# Fitting a helical minibinder to RnfH

How does a small protein hold a surface where long, positively charged side chains lie among scattered nonpolar patches? Charges and exposed backbone need partners to replace the water they lose, while the nonpolar patches need a close fit. This site on protein RnfH from Tolumonas auensis poses both problems at once.

The target sequence: MPDQIQIEVVYALPMRQTTLTLKINTGSSVEDAIRESGILARHPEIDLAVNKVGLFGRAVALSTRLERPTRIEIYRPLLADPKEIRRQRAEKAKLQSLK

The starting binder, an acidic design with four helices: PSLKEAMLFIADDLLQLYAMHGPEEEDDEEMKKILRLIEEIREKNENASYPELAEKILENPELREFVYELAEFILEEEEEEQ

A model of the two together, with the target as the first chain:
């Protein structure tokens, strides 16, 4: 087993993405990897108590241990939540039909 | 924002929504179908950047239509609020 693994830490924004790469000790937590990457200094708006994180497009706990090379993703709050937009569109259509 | 920009924002929000929740049992069948299509794109493009994934979403006719309708609604709402 290698003592260290290579990790990517990604923060996706609309139309762009910040990606930082680092080597960490095998078995490090997702939180440790994120903090060691420097991405929080680069994007001070990230608050790990609020922003969800994940591995390959699936949310995970910050305590999750990393045993293999992987990509950690930090998710932003939704800008135009598709479920909410659909609800607003349906409500507006209903109101217009009542005239 | 332009129509293209609004569509890219919504495509990116679909990626974030999928990552945080995935398809949920309480979602209606259309939303579940949309999120399953997102899942397929993620699985086939594991190493793509989020901007690349958003472009892949807009290449899929069903996803593009879904995104277009929502983007059009948002832009119409913005015009009415002026």
């Amino acid at each position: 087993m290698p003592d260290q693994i290579q990790i990517e830490v990604v923060y996706a924004l609309p139309m762009r993405q910040t990606t930082l790469t680092l080597k960490i000790n095998t078995g490090s937590s997702v939180e440790d990897a994120i903090r060691e990457s420097g991405i929080l200094a680069r994007h001070p708006e990230i608050d790990l108590a609020v922003n969800k994180v994940g591995l390959f497009g699936r949310a995970v706990a910050l305590s999750t241990r990393l045993e293999r090379p992987t990509r950690i993703e930090i998710y932003r709050p939704l800008l135009a939540d598709p479920k909410e937009i659909r609800r607003q569109r349906a409500e507006k259509a209903k109101l217009q039909s009542l005239k | 924002p332009s129509l293209k920009e609004a569509m890219l924002f919504i495509a990116d929000d679909l990626l974030q929504l999928y990552a945080m929740h995935g398809p949920e049992e309480e979602d209606d069948e259309e939303m579940k179908k949309i999120l399953r299509l997102i899942e397929e794109i993620r699985e086939k493009n594991e190493n793509a950047s989020y901007p690349e994934l958003a472009e892949k979403i807009l290449e899929n006719p069903e996803l593009r239509e879904f995104v277009y309708e929502l983007a059009e609604f948002i832009l119409e709402e913005e015009e009415e609020e002026q």

All structures and binding effects here are predictions rather than measurements, and they may be mistaken. Each variant is made from, and compared with, the best design so far, called the template.

## Helix 1 and its surroundings

What happens if the binder takes D13→A, E39→R and I74→V together? Predicted affinity stays about level. Binder D13 forms a salt bridge with target R76 and hydrogen bonds to the backbone of target L79 and A80, whereas alanine keeps only the contact with target P82. Position 39 has no steady partner in either form, and valine at 74 still meets target I85. The contacts do not explain why the polar losses cost so little, and the template stays.

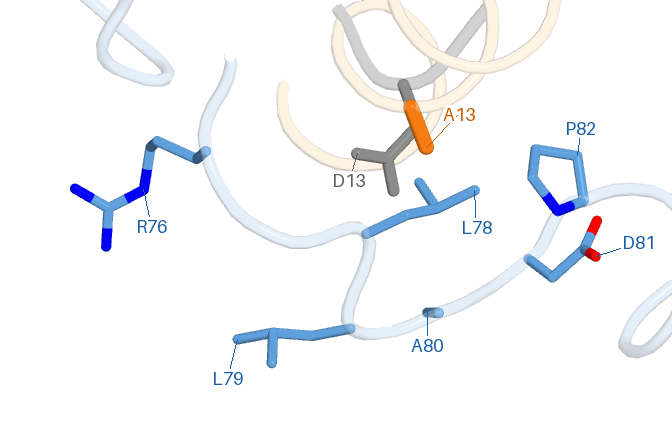
D13→A beside target R76, L79, A80 and P82, with the old side chain gray, the new one orange and target residues blue. Each close-up shows one of several predicted models, with close polar atoms joined by dashes; some don't hold up in repeat predictions, and the text doesn't count them.

Suppose D13→A and I74→V come with L8→F instead? This set is predicted to be tolerated, with no gain to carry forward. Phenylalanine lies against target M15 as leucine does, so the larger group finds no new partner. Alanine at 13 again gives up the salt bridge to target R76.

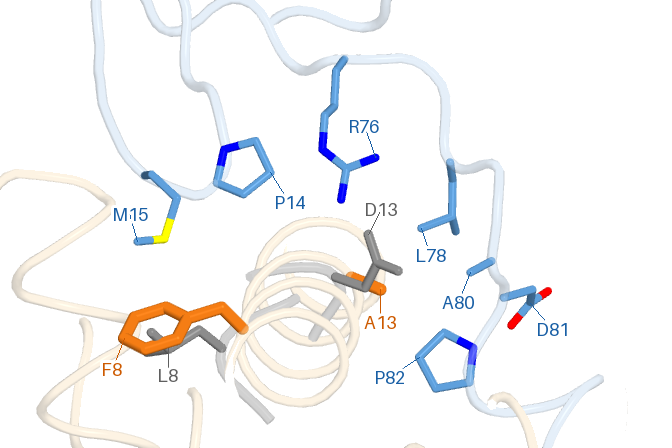
D13→A and L8→F, with target P14, M15, R76 and P82.

How does M20→E fare beside a target lysine? The variant is predicted to bind about as well as the template, which is retained. Methionine touches target K52 and L78, while glutamate touches only K52 and forms no salt bridge. Placing opposite charges near each other does not ensure that they pair.

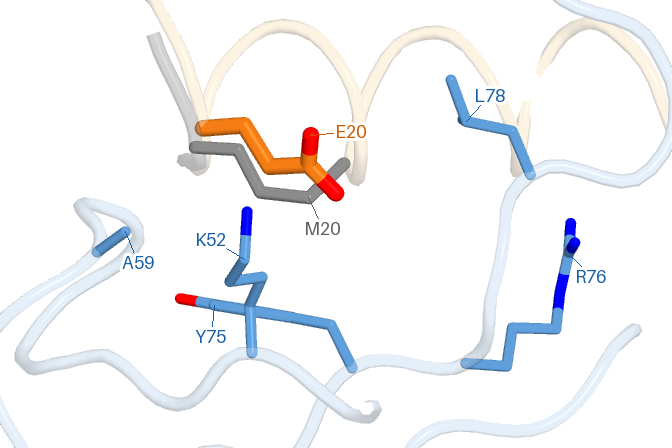
M20→E near target K52, Y75 and L78.

What about M20→Q, combined with E46→R and A54→I? Predicted affinity rises, and this variant becomes the template. Glutamine stays against target K52. Arginine at 46 keeps the backbone hydrogen bond to target R71 and adds contact with target F56, while isoleucine reaches target P14, which alanine does not. The added surface contact plausibly helps, though no single mutation can take the credit.

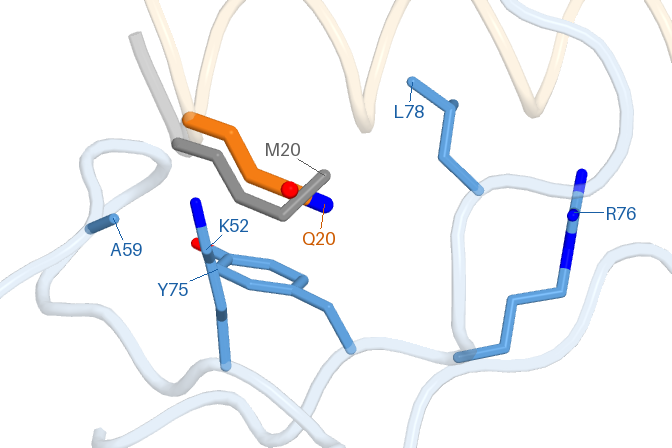
M20→Q with target K52, A59 and L78.

## Facing the target's helix and strands

What follows from rearranging the aromatic residues with L8→F, E30→W and F73→S? The combination is predicted to destabilize the complex. Binder F73 spreads across target I85, Q88, R89 and K92, whereas serine only grazes K92. Tryptophan at 30 trades a salt bridge with target R86 for contact with R89, and residue 8 moves from target M15 to P14. Losing the ring at 73 may matter, but the whole binder also shifts, which blurs the cause.

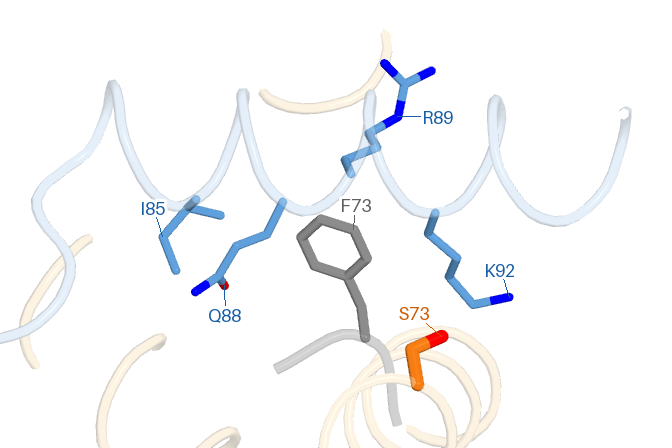
F73→S opposite target I85, Q88, R89 and K92.

And if a ring gives way to a small amide, as in Y50→N? The mutation is predicted to be slightly advantageous and joins the template. Tyrosine rests against target A12 and Y75. Asparagine leaves Y75 but keeps A12 and the backbone hydrogen bond to target Q17, and it also bonds to the backbone of target L13. Satisfying that backbone group may repay the lost aromatic contact.

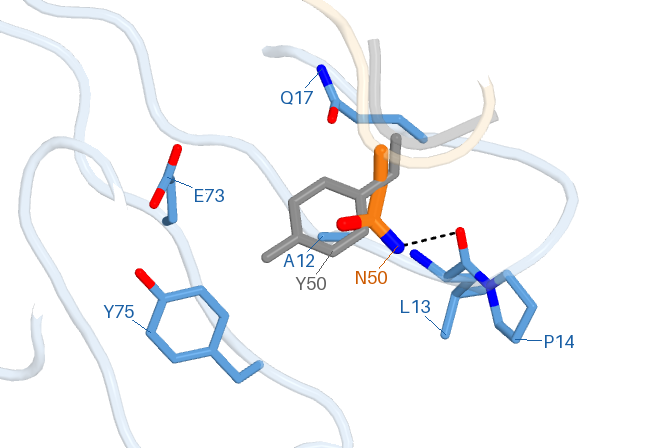
Y50→N among target A12, L13, Q17 and Y75.

Does another small polar residue, N50→T, behave alike? Predicted affinity falls. Threonine preserves the contacts with target A12 and Q17 but lacks the hydrogen bond to target L13. Its hydroxyl sits closer to the main chain than asparagine's amide does, and may not reach.

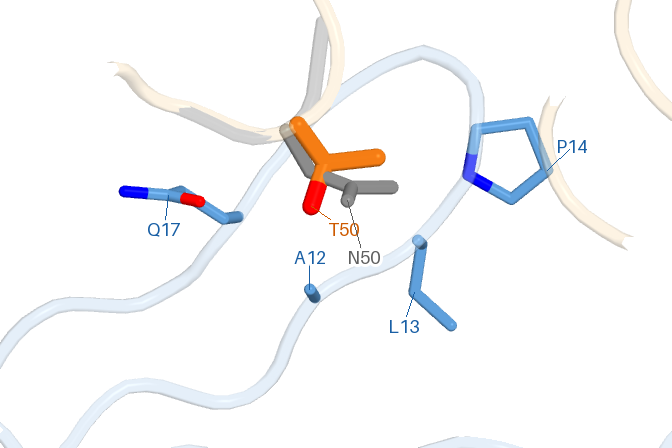
N50→T beside target A12, L13 and Q17.

## Along the target's loops

Where do A11→V, D13→A and R46→E leave the design? It is predicted to bind worse. Position 11 has no steady target contact before or after. Alanine at 13 loses the salt bridge to target R76, and glutamate at 46 only brushes target F56 and R71. Since earlier variants containing D13→A hold level, the other mutations may contribute, but this one cannot separate them.

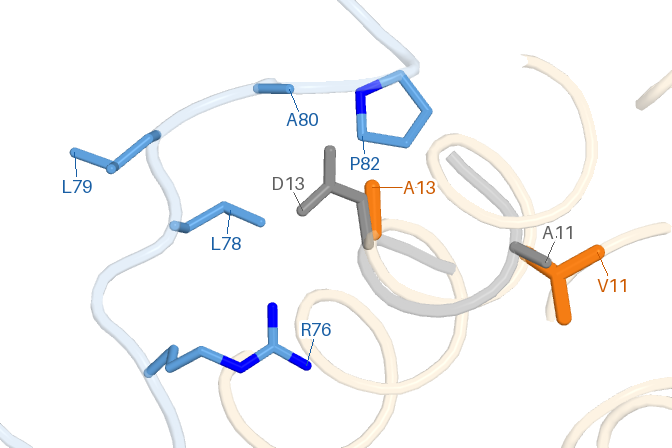
D13→A and A11→V, with target R76, L78, A80 and P82.

What does trimming a tyrosine with Y18→S do? The change is predicted to be damaging. The ring lies against target R58, a common pairing of an aromatic face with arginine, while serine scarcely reaches target G57 and R58. Neighbouring binder A19 also loses its backbone hydrogen bond to R58. A hydroxyl alone appears to be no substitute for the ring.

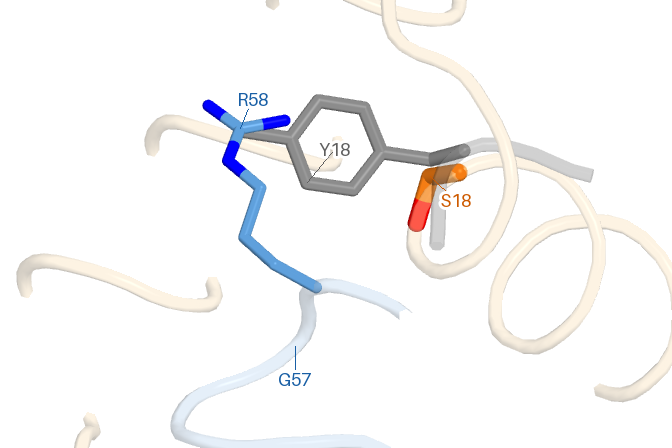
Y18→S next to target G57 and R58.

Binder R42 sits near both target R71 and E73, so which way does R42→H go? It lowers predicted affinity. Histidine removes the close approach of like charges at R71, but it also loses the salt bridge to E73 and makes only faint contact with target F56 and G57. The attraction seems to outweigh the repulsion here.

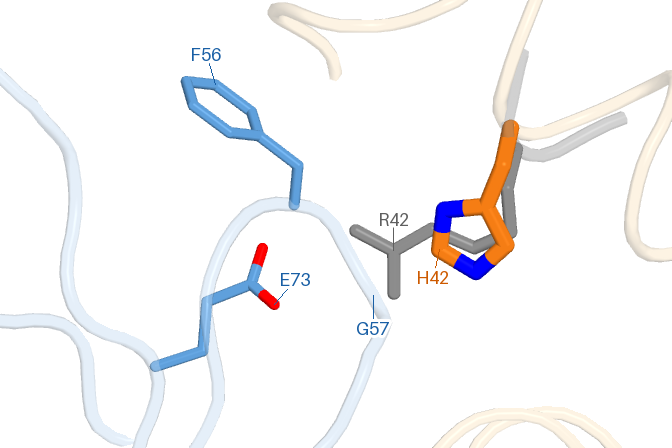
R42→H with target F56, G57 and E73.

What if the ring at 18 grows, with Y18→W? This variant is predicted to bind worse. Tryptophan touches target G57 as well as R58, yet binder A19 loses its backbone bond to R58 and binder Q20 leaves target K52. Serine brings those same losses, which suggests that tyrosine's size helps its neighbours sit properly.

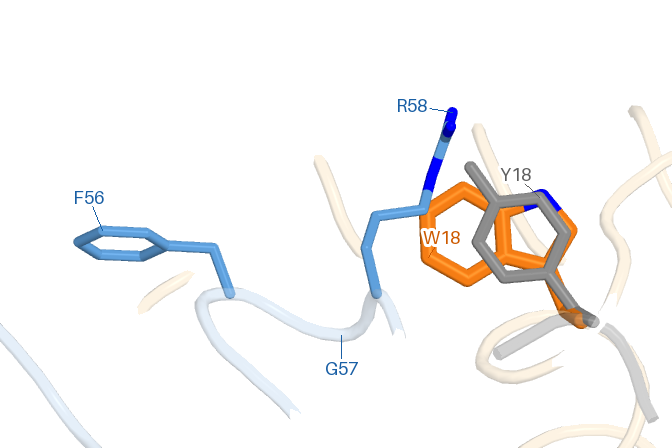
Y18→W beside target G57 and R58.

How does the interface respond to L14→K? Predicted affinity falls sharply. Leucine sits against the nonpolar ring of target P82, and with lysine there the binder has no reliable placement, so new contacts cannot be read. A positive charge in a nonpolar spot, facing an already basic target, is a likely cause.

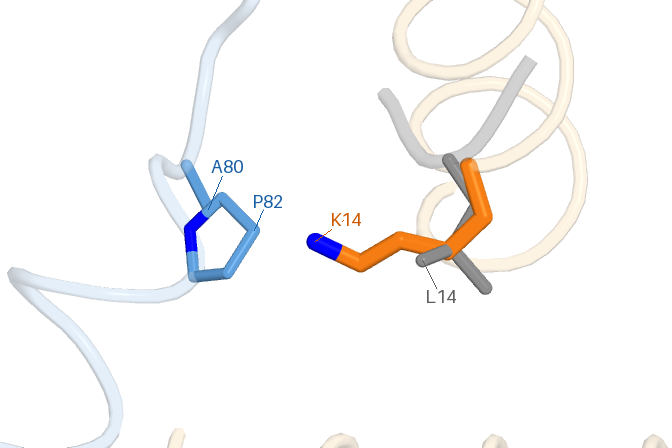
L14→K near target A80 and P82.

What comes of Y18→F, D28→R and R46→W together? They are predicted to destabilize the complex severely, and its arrangement becomes too uncertain to interpret. In the template, these positions meet target R58, R86, and F56 with R71, respectively. Reversing the charge that pairs with R86 is a reasonable suspect, though the other mutations may share the blame.

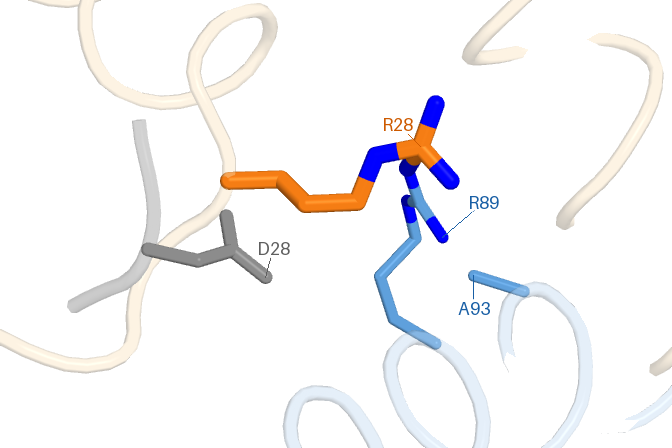
D28→R with target R89 and A93, the old binder laid onto the new pose.

## Helices 3 and 4, and the middle of helix 1

What is the effect of N50→Y alongside E43→R and I74→V? Predicted binding hardly changes, and the template keeps N50. Tyrosine regains target Y75 and gives up the bond to target L13. Position 43 remains without a steady partner, and valine still meets target I85. This fits the view that asparagine's edge over tyrosine is small.

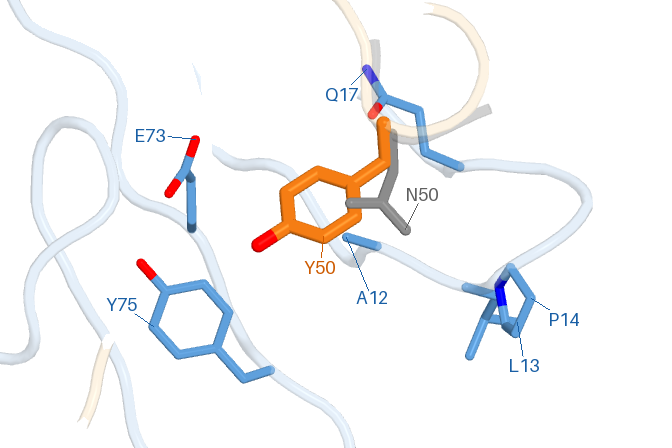
N50→Y among target A12, L13, Q17 and Y75.

How do E24→D, P51→Q and L70→V fare? The set is predicted to be damaging. The shorter acid at 24 loses its salt bridge to target K83. Proline at 51 nestles against target M15 and R16, while glutamine only skims M15. Valine at 70 retains target I85 but loses P82 and R86. Every mutated site gives something up, so the cost may be shared.

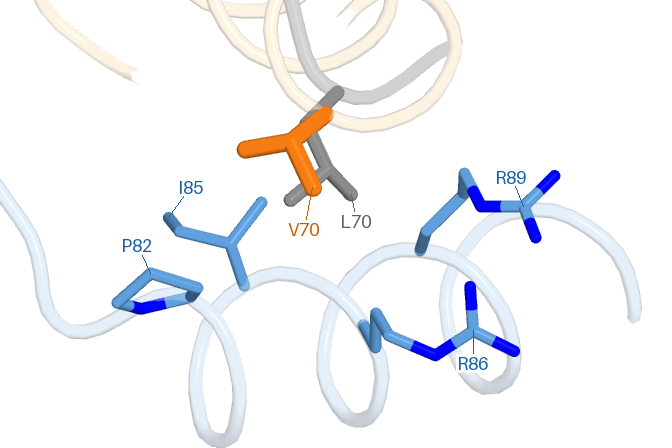
L70→V opposite target P82, I85 and R86.

What happens when L17→Y puts a ring on helix 1? Predicted affinity rises greatly, and this variant becomes the template. Leucine contacts target P82 and K83, and tyrosine extends that contact to D81. Nearby, binder Y18 gains target G57, and binder E26 replaces E24 in pairing with K83. An aromatic face suits both a proline ring and the carbon chain of a lysine, which may explain the gain.

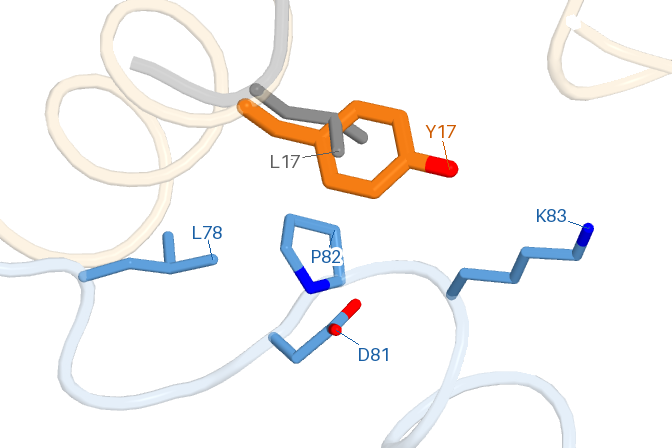
L17→Y against target D81, P82 and K83.

What does P51→Q do on its own? It is predicted to bind far worse. Glutamine loses target M15 and R16 and makes only glancing contact with target Q17. Farther off, binder Y17 loses target K83 and binder A19 loses its bond to target R58. The compact, rigid proline may therefore help seat the binder beyond its own patch.

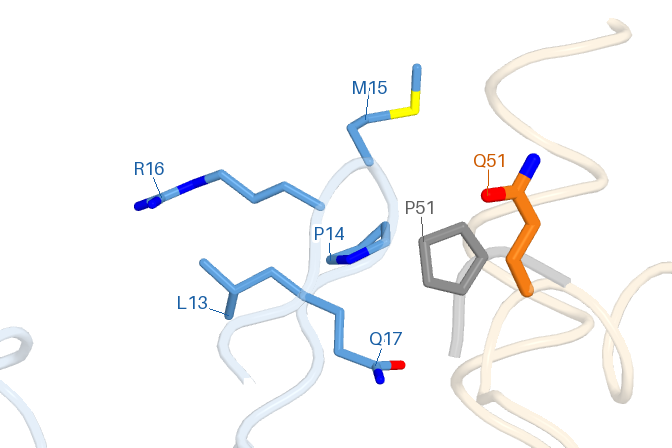
P51→Q with target M15, R16 and Q17.

And the combination of N50→W, F66→Q and F73→M? It is predicted to be strongly damaging. Tryptophan adds target Y75 but lacks the hydrogen bond to target L13. Glutamine at 66 replaces an aromatic contact on target R86 with hydrogen bonds to R86 and R89, while binder D28 loses its salt bridge to R86. Methionine at 73 keeps target Q88 and R89 but loses I85 and K92. The new contacts apparently fail to make up for these losses.

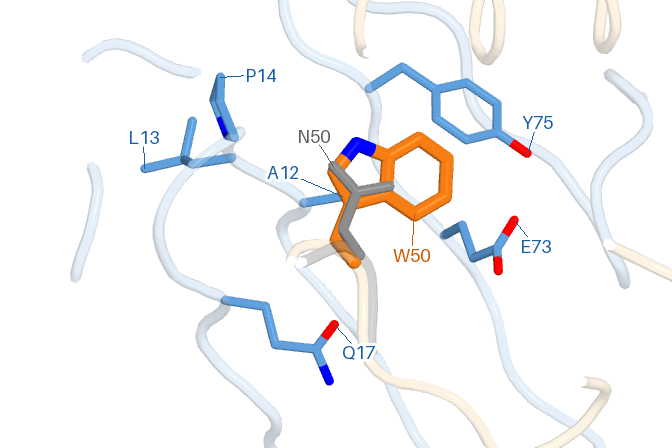
N50→W beside target A12, L13 and Y75.

What does D13→A do with no accompanying mutation? Predicted affinity falls, so the aspartate stays. Alanine touches target P82 but loses the salt bridge to target R76, the contact with L78 and the bond to the backbone of A80. These interactions appear useful in this template. The earlier neutral results come with other mutations and a different template, and such tolerance need not transfer.

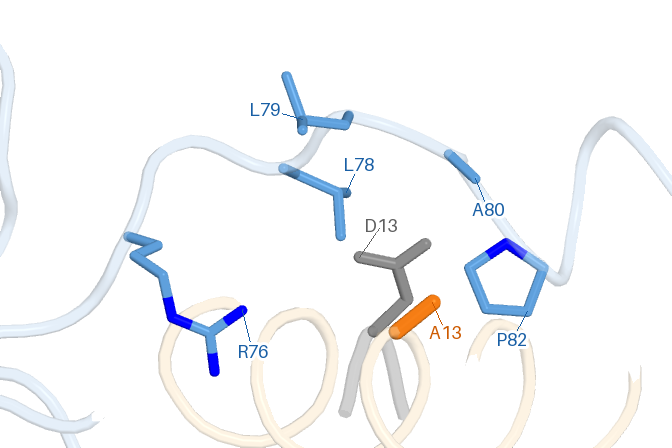
D13→A near target R76, L78, A80 and P82.

## The whole interface

The best design carries L17→Y, M20→Q, E46→R, Y50→N and A54→I. It is predicted to bind far better than the starting binder, and its interface is modelled with confidence.

Its sequence: PSLKEAMLFIADDLLQYYAQHGPEEEDDEEMKKILRLIEEIREKNRNASNPELIEKILENPELREFVYELAEFILEEEEEEQ

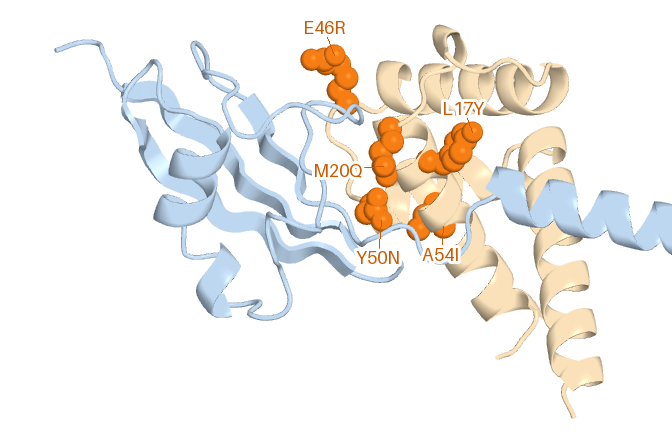
The final complex, with the target pale blue, the binder pale orange and side chains that differ from the start as orange spheres.

So what does this target want? The predictions favor nonpolar and aromatic cover around target P82, with leucine at binder position 14 and especially tyrosine at 17. They favor proline at 51 against target M15 and R16, and tyrosine at 18, over serine or tryptophan, against target R58. At 50, an asparagine that reaches the target backbone is preferred to threonine and narrowly to tyrosine. Support for binder Q20, R46, I54, F66, L70 and F73 is less direct, because it comes from combined mutations.

The predictions also favor charges with specific partners: binder D13 with target R76, binder R42 with target E73, and probably the acidic stretch from binder positions 24 to 30 facing target R58, K83 and R86. They argue against lysine at 14, glutamine at 51 and removing the salt bridges at 13 or 42, and more tentatively against a positive charge at 28 or trimming the large nonpolar side chains at 66, 70 and 73.